# Side-chain swaps in a minibinder against a Paenibacillus terrigena pyridoxamine 5'-phosphate oxidase family protein

The target was a pyridoxamine 5'-phosphate oxidase family protein from Paenibacillus terrigena.

Target sequence: MNEVRYKIREVLDQDRIEAFLRKARIGHLGMVDGQLPYVVPLNFVWTNGKLYFHGATGGRRNQVMSANPEVCLTVCEEYGTITDPVPAKTDTAYMSVMIFGKAEPVDDLDEATHVLQEMINKYVPSYYNRPLSKQHVDKYRSAVFGGPVQVYRIDPYHITAKENPIEEQKMYKSEKLI

Starting binder sequence: MRRLTFDEQVKVAIRVFATEKPKNINETLEKAKPYLSDEDYEELRRKFMPEGYGPFLFLEYQSIQQDH

Folding the sequences together gives this model.
């Protein structure tokens, strides 16, 4: 595994990494399809020190993960431009996390139901009045894809994080219309 | 209108969720109603609200968006 290339920007604070992962909405799941790279965007939840996602069964992603569960999931957010009177010192504020692990199906119905509820809470808060039930999770079959809802877990064996923090006094702000 | 299967009714609701940006499940069903017969709408509503498979609407939408 590669180290963070610019050590000065390395983030080692686990609480900051986890707070970032709880709020970020899009990850890119990197996989190995034989000798080919295969990367797909997805929504995820970070909970209990693990990263979870779900999706359709029977597609290319599931075939690739079943053949080789080794994955790298990246999460990145840009916070804006850091200005400087010297143009060459203008920079970008950002946070970036790479999560390495094996993508494994969640077979435990309680774990799967909890994760799916966390997904609902994160992406569509207050949209539904009632929590998911285990019975419905167990019995539901996709109207579009025909299979069960499959939850996957990445239990990280390696996490790297890198940032260039916001510098509040130097952030670029667009002028408002006059 | 011919009767739709439940799966076809759910696909109507997913399309409404994706294209009309309803603010909650009740608005989703209301905006789906013009695309469904009264019988199809009542079946969808009964199975989705309040106890049914409502939250799976979003989970289906998410799966479609991630299907590459």
């Amino acid at each position: 595994m590669n180290e963070v290339r610019y050590k000065i920007r390395e983030v080692l604070d686990q609480d900051r990494i986890e707070a970032f992962l709880r709020k970020a909405r899009i990850g890119h799941l990197g996989m190995v399809d034989g000798q080919l790279p295969y990367v797909v965007p997805l929504n995820f939840v970070w909970t209990n020190g693990k990263l979870y996602f779900h999706g359709a069964t029977g597609g290319r992603r599931n075939q690739v993960m079943s053949a080789n569960p080794e994955v790298c999931l990246t999460v990145c957010e840009e916070y804006g431009t850091i200005t400087d009177p010297v143009p060459a010192k203008t920079d970008t504020a950002y946070m970036s996390v790479m999560i390495f692990g094996k993508a494994e199906p969640v077979d435990d119905l309680d774990e799967a139901t909890h994760v799916l509820q966390e997904m609902i809470n994160k992406y569509v808060p207050s949209y539904y009045n009632r929590p998911l039930s285990k019975q419905h999770v167990d019995k539901y079959r996709s109207a579009v894809f025909g299979g069960p809802v499959q939850v996957y877990r990445i239990d990280p064996y390696h996490i790297t994080a890198k940032e260039n923090p916001i510098e509040e006094q130097k952030m670029y702000k667009s002028e408002k219309l006059i | 209108m011919r009767r739709l299967t439940f799966d076809e009714q759910v696909k109507v609701a997913i399309r409404v969720f994706a294209t009309e940006k309803p603010k909650n499940i009740n608005e989703t069903l209301e905006k789906a109603k013009p695309y469904l017969s009264d019988e199809d709408y009542e079946e969808l509503r009964r199975k989705f609200m309040p106890e049914g498979y409502g939250p799976f609407l979003f989970l289906e939408y998410q799966s479609i968006q991630q299907d590459h």

All structures were computed models, and all binding outcomes were predictions drawn from them, not measurements.

## 1. K11I/F56A

Were the binder to take on K11I/F56A, the predicted result would be a large loss of binding. Binder Phe56, in helix 4, had rested among target Leu132, His136, Val137, Tyr140 and Val149, and Lys11, in helix 1, against target Val144. The variant could not be placed reliably. Alanine probably left a hydrophobic pocket unfilled, although the swaps were not separated.

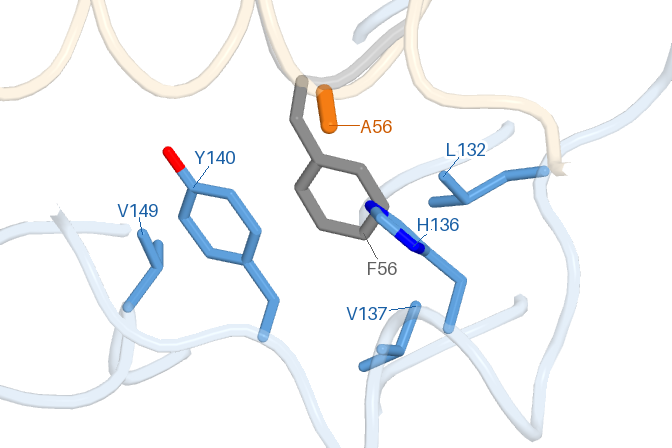
F56A beside target Leu132, His136, Val137, Tyr140 and Val149, with the old side chain gray, the new one orange and target residues blue. Only one of the repeated predictions is pictured each time, with dashes for its possible hydrogen bonds; the description keeps to bonds found in a majority of the models.

## 2. P22L

Our calculations indicated that P22L strongly disfavored complex formation. Binder Pro22, a loop residue, had only grazed target Tyr127, yet the variant had no dependable binding mode. So slight a contact did not explain the loss; the proline ring may have held the loop in shape.

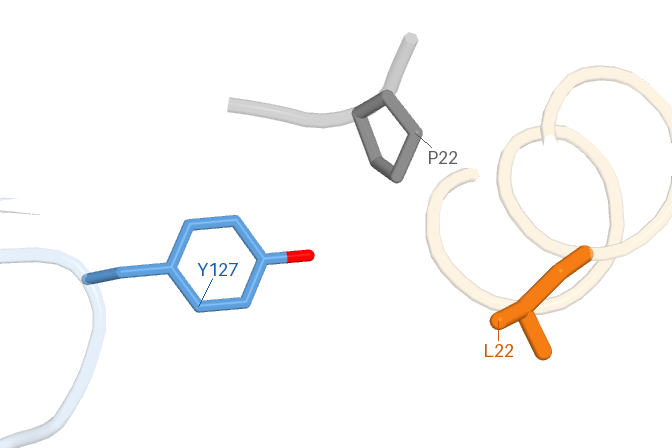
P22L, overlaid on the earlier pose, near target Tyr127.

## 3. K11Q/E60D

Once K11Q/E60D was made, the modeled interaction was severely undermined. Binder Glu60, in helix 4, had hydrogen-bonded to target Tyr140, Ser142 and the Ala143 backbone. Aspartate keeps the charge but is one methylene shorter and may have fallen short of these partners. Replacing Lys11 beside target Val144 could also have contributed to the uncertain placement.

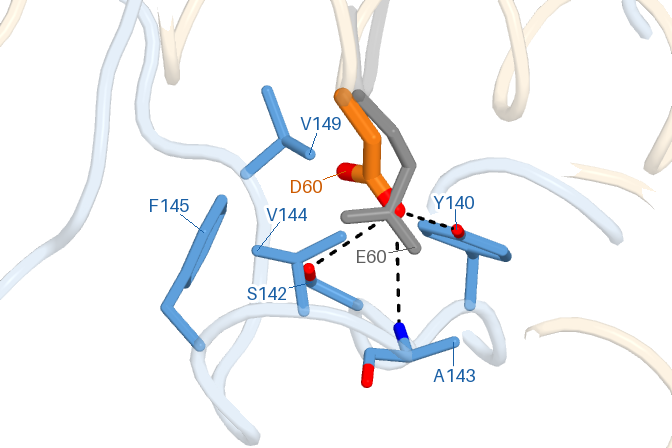
E60D near target Tyr140, Ser142 and Ala143.

## 4. L59T/Q66L

With L59T/Q66L, predicted binding fell sharply. In binder helix 4, Leu59 had lain against target His54, Leu116 and Ile120, while Gln66 had touched target Leu42 and hydrogen-bonded to the backbone of Asn43 and His54. No convincing complex emerged. Either a small polar residue in a hydrophobic site or the loss of a hydrogen-bonding amide could have been responsible.

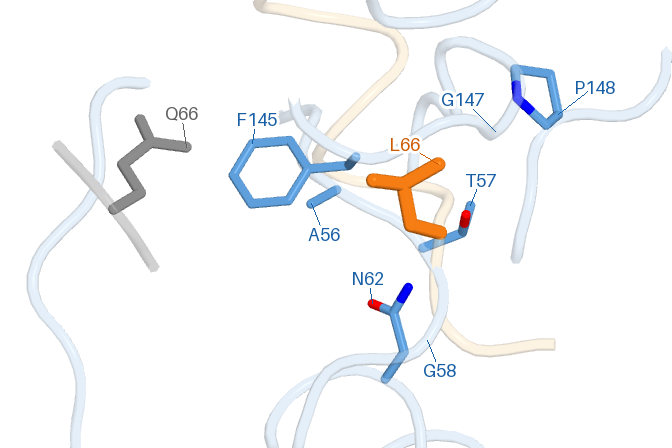
Q66L, overlaid on the earlier pose, near target Ala56, Thr57, Gly58 and Phe145.

## 5. N24L/I25W

Our calculations indicated that N24L/I25W heavily disfavored the complex. Binder Asn24 and Ile25, where a loop entered helix 2, had both contacted target Tyr127 and made backbone hydrogen bonds with it; Ile25 also met target Tyr128. The variant's position was unresolved, perhaps because bulky tryptophan or the missing asparagine amide disturbed this close backbone approach.

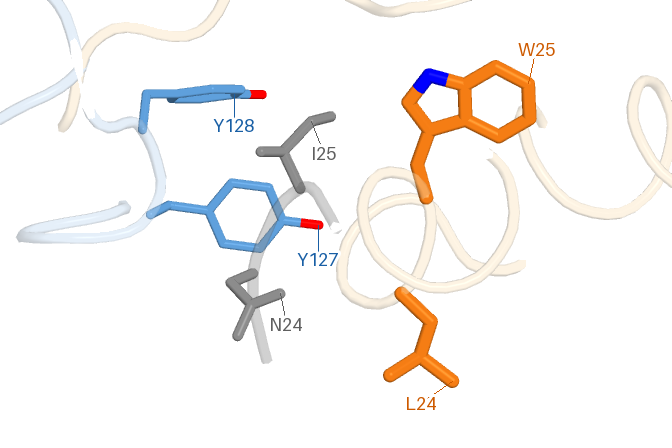
N24L/I25W, overlaid on the earlier pose, beside target Tyr127 and Tyr128.

## 6. K11E/Q66R

Once K11E/Q66R was made, the predicted interaction was greatly weakened, and no trustworthy arrangement remained. One swap reversed the binder's charge next to target Val144. The other put a long cation where Gln66 had bonded to the target backbone at Asn43 and His54, possibly too tight a fit. Their effects could not be told apart.

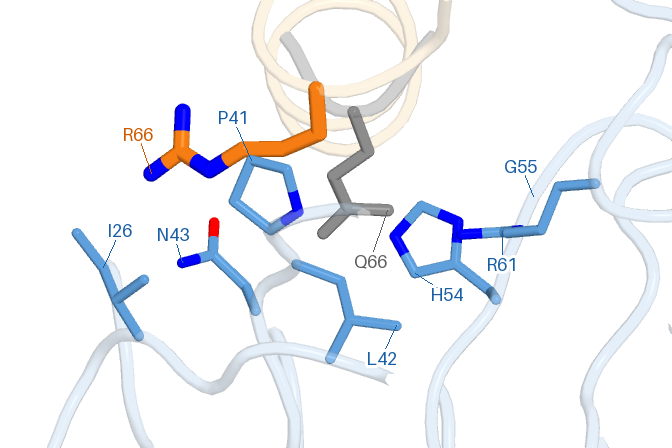
Q66R near target Leu42, Asn43, His54 and Arg61.

## 7. D7N/M49I

Were the binder to take on D7N/M49I, the predicted result would be improved binding. Binder residue 7, in helix 1, leaned on target Ala143 before and after, and residue 49, in helix 3, had no persistent target contact in either form. The contacts thus explained neither the gain nor which swap produced it. This variant became the best design so far.

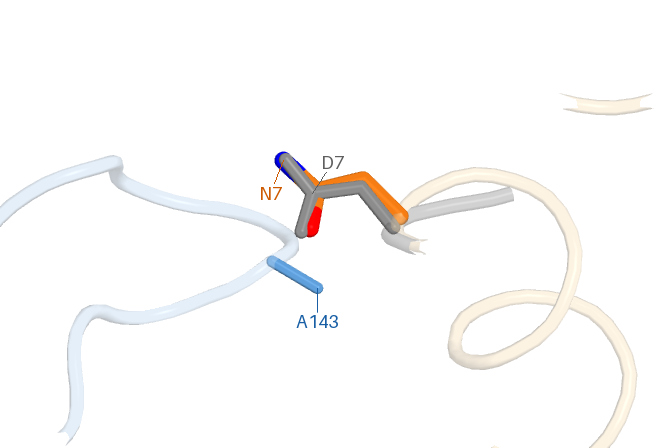
D7N beside target Ala143.

## 8. N7F/Y53F/F58W

Our calculations indicated that N7F/Y53F/F58W strongly disfavored association. In the binder, Asn7 had touched target Ala143, Tyr53 had lain against target His136 and Tyr140, and Phe58 against target Tyr123, Val124 and Tyr128. The variant was not reliably docked. Larger rings at 7 or 58 may have crowded the interface, or the Tyr53 hydroxyl may have mattered.

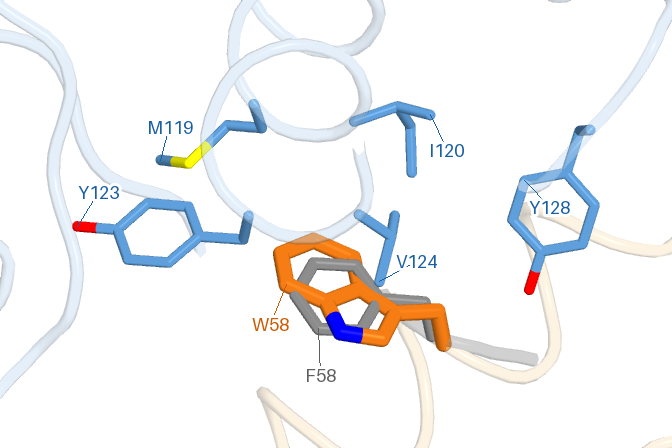
F58W among target Met119, Ile120, Tyr123, Val124 and Tyr128.

## 9. F58L/Q66N

Once F58L/Q66N was made, the modeled interaction was undermined. Binder Leu58 kept target Tyr123 and Val124 and added Met119 and Ile120, but exchanged packing against Tyr128 for a backbone hydrogen bond. The shorter Asn66 still touched target Leu42 but lost the bonds to the Asn43 and His54 backbone. Elsewhere, binder Phe17 gained target Val124, while binder Tyr53 and Leu59 lost target His136 and Ile120, respectively. The new contacts apparently did not compensate.

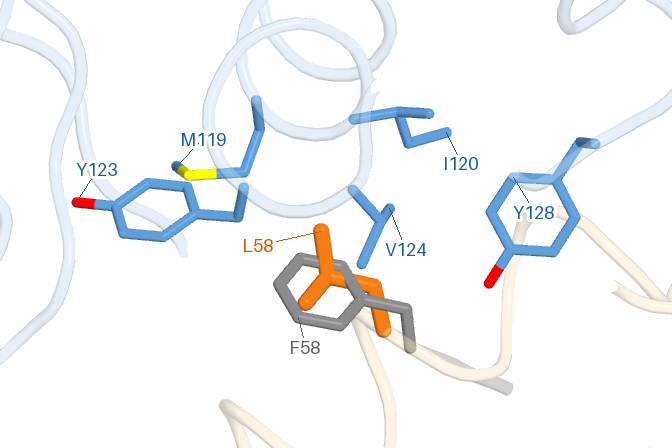
F58L among target Met119, Ile120, Tyr123, Val124 and Tyr128.

## 10. I25V/Q66N

With I25V/Q66N, a large loss of binding was predicted, and the complex was poorly defined. Valine shortened the binder side chain that had met target Tyr127 and Tyr128, and asparagine again shortened Gln66. Because Q66N had been compatible with a defined complex in variant 9, suspicion fell on Val25, although it was not tested alone.

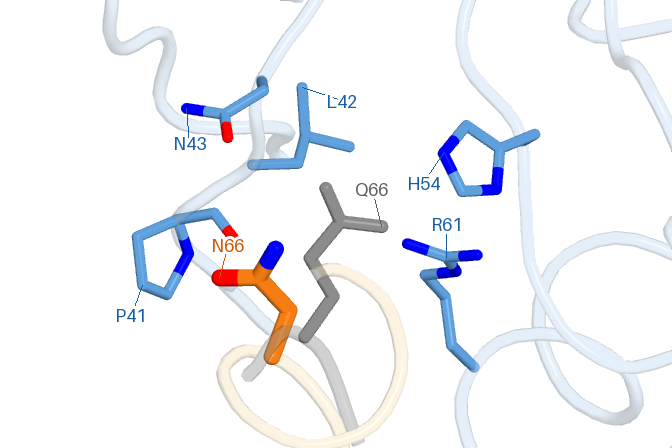
Q66N near target Pro41, Leu42, Asn43, His54 and Arg61.

## 11. E51R

Our calculations indicated that E51R disfavored complex formation. Binder Glu51, in helix 3, had brushed target Arg130, whereas Arg51 made no lasting contact. A positive charge near that arginine may have been repelled, though the original contact was too faint to establish this.

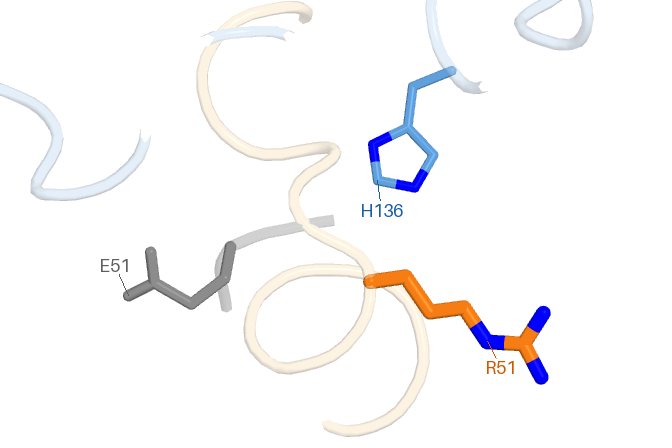
E51R, with the old binder overlaid on the new pose, near target His136.

## 12. T28F/E51D

Once T28F/E51D was made, the predicted interaction deteriorated badly, leaving no credible binding mode. Binder Thr28, in helix 2, had hydrogen-bonded to target Tyr127, a role the bulky, nonpolar phenylalanine side chain cannot fill. This seemed a likelier cause than shortening Glu51 at its marginal contact with target Arg130, but neither was isolated.

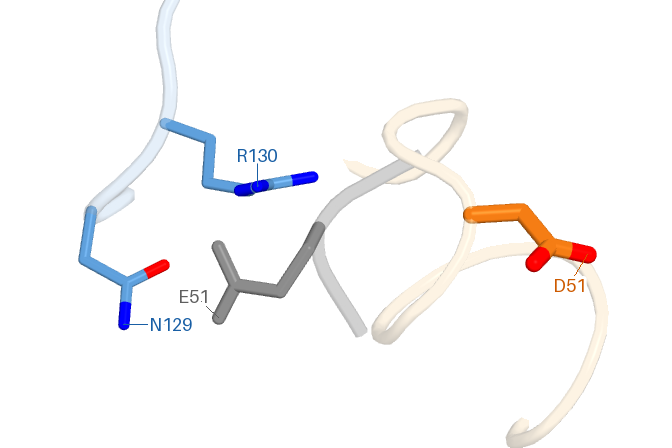
E51D, overlaid on the earlier pose, near target Asn129 and Arg130.

## 13. Y53R

Were the binder to take on Y53R, predicted binding would drop steeply. Binder Tyr53, in helix 4, had presented its ring to target His136 and Tyr140. The arginine variant could not be positioned with confidence, suggesting that a flexible, charged chain was a poor substitute against these rings, particularly with target Lys139 nearby.

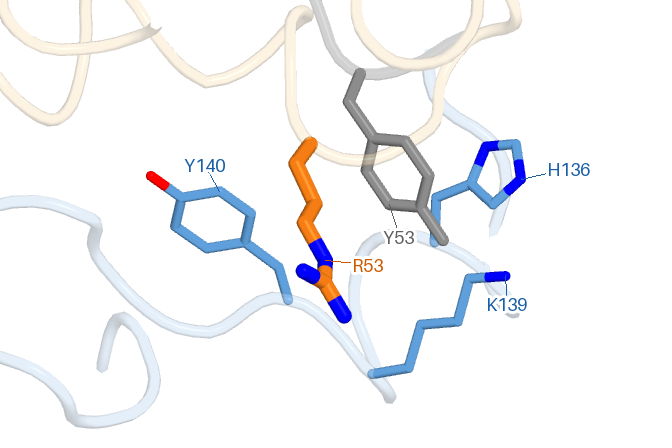
Y53R near target His136, Lys139 and Tyr140.

## 14. N7S/E51G/S63A

Our calculations indicated that N7S/E51G/S63A favored complex formation. Binder Ser7 stayed against target Ala143 and added a hydrogen bond to its backbone. Gly51 made a backbone hydrogen bond to target His136, as Glu51 had in the starting design. Ala63, in helix 4, kept serine's contact with target Phe145, and its methyl group plausibly suited that ring better than a hydroxyl. No single swap could be credited, and all three were carried forward.

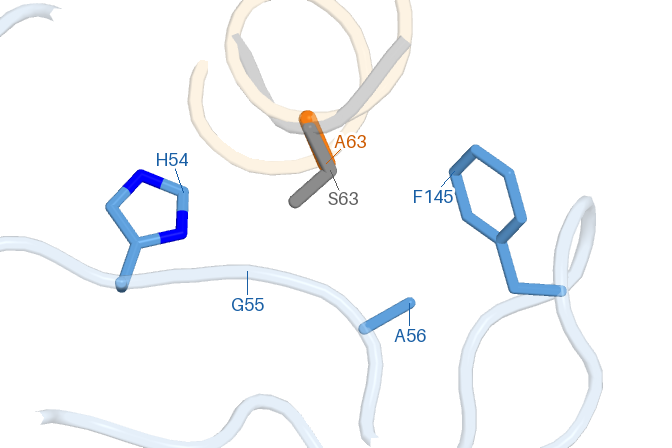
S63A near target His54, Gly55, Ala56 and Phe145.

## 15. S7D

Once S7D was made, the modeled interaction was strengthened. Binder Asp7 still rested on target Ala143 but lacked serine's hydrogen bond, so the contacts did not account for the gain. The return to the starting residue suggested that the improvements in variants 7 and 14 owed more to their other swaps. This became the best design so far.

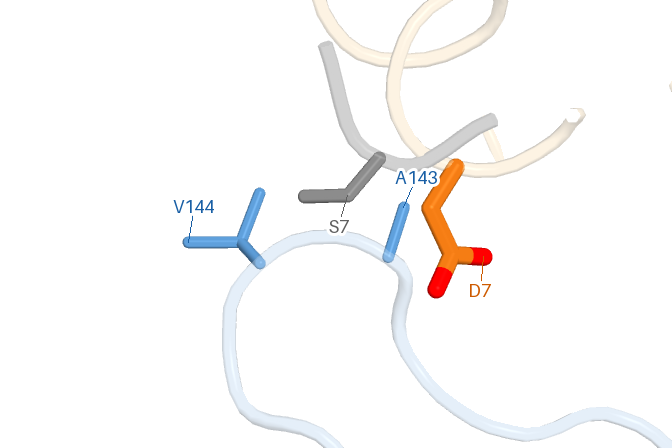
S7D beside target Ala143 and Val144.

## 16. I49M/P55D/E60Y

With I49M/P55D/E60Y, predicted binding suffered heavily and the binder's placement became uncertain. Binder Ile49 had by now formed a backbone hydrogen bond to target Arg130. Pro55 had nestled against target Ile120, Tyr128 and Leu132, a nonpolar setting ill-suited to aspartate. Tyrosine was also unlikely to reproduce Glu60's bonds to target Tyr140, Ser142 and the Ala143 and Val144 backbone. Any of the three could have contributed.

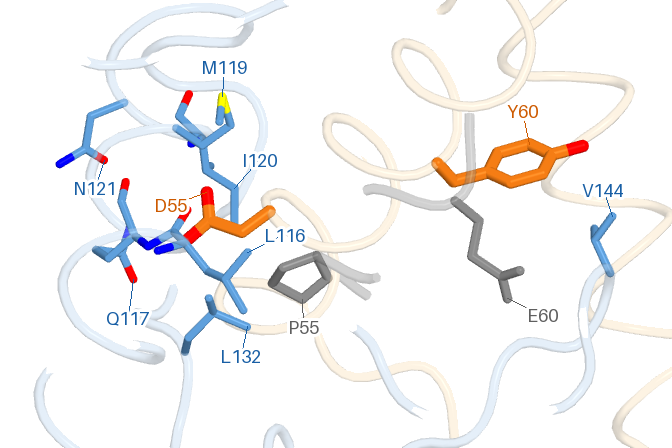
P55D and E60Y, overlaid on the earlier pose, near target Leu116, Ile120, Leu132 and Val144.

## 17. N24M

Our calculations indicated that N24M strongly disfavored the complex, which was no longer well defined. Binder Asn24 had touched target Tyr127 and hydrogen-bonded to it through the backbone. Methionine retains that backbone, so the asparagine side chain may have shaped the entry to helix 2, consistent with the leucine result in variant 5.

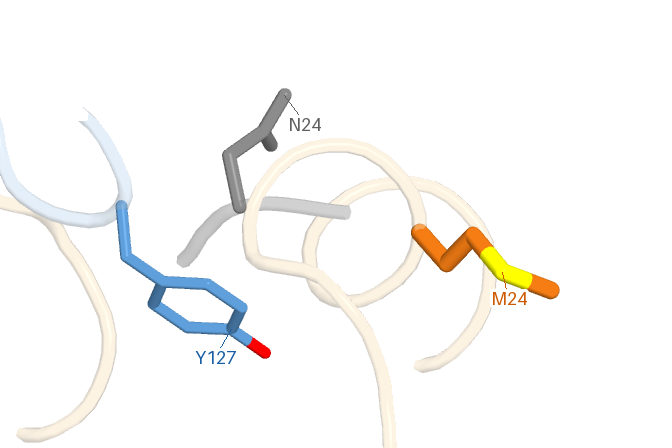
N24M, overlaid on the earlier pose, beside target Tyr127.

## 18. I64V

Once I64V was made, the predicted interaction was weakened. Binder Val64, in helix 4, touched target Val144 and Phe145 just as isoleucine had, while binder Asn24 lost its packing against target Tyr127. With one carbon fewer, valine probably covered the hydrophobic patch less fully.

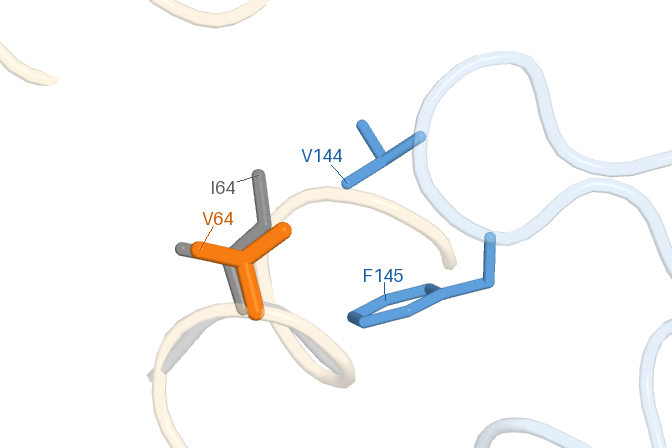
I64V beside target Val144 and Phe145.

## Final design and target preferences

The best design overall was variant 15, which differed from the start by M49I/E51G/S63A. It had a confidently modeled interface and far better predicted binding.

Final binder sequence: MRRLTFDEQVKVAIRVFATEKPKNINETLEKAKPYLSDEDYEELRRKFIPGGYGPFLFLEYQAIQQDH

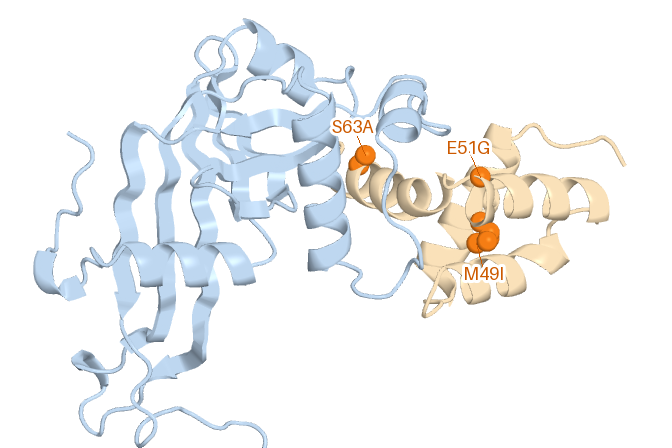
The final complex, with the target pale blue, the binder pale orange and side chains that differ from the start as orange spheres.

The predictions favored an interface carried by binder helix 4: aromatic Tyr53 against target His136 and Tyr140, nonpolar Pro55, Phe56, Phe58 and Leu59 over the hydrophobic surface around target Ile120, Tyr128 and Leu132, and small Ala63 with larger Ile64 at target Phe145. Long polar side chains at Glu60 and Gln66 reached the target's Tyr140–Val144 stretch and its Asn43 and His54 backbone, respectively. A second site gathered binder Pro22, Asn24, Ile25 and Thr28 around target Tyr127. Aspartate was preferred to serine at binder position 7, and Ile49 and Gly51 accompanied predicted gains.

Single swaps argued against leucine at binder position 22, methionine at 24, arginine at 51 or 53, and valine at 64. Combined swaps suggested, less firmly, avoiding shorter side chains at 60 and 66, smaller or charged residues in the hydrophobic center, and added bulk beside target Tyr127.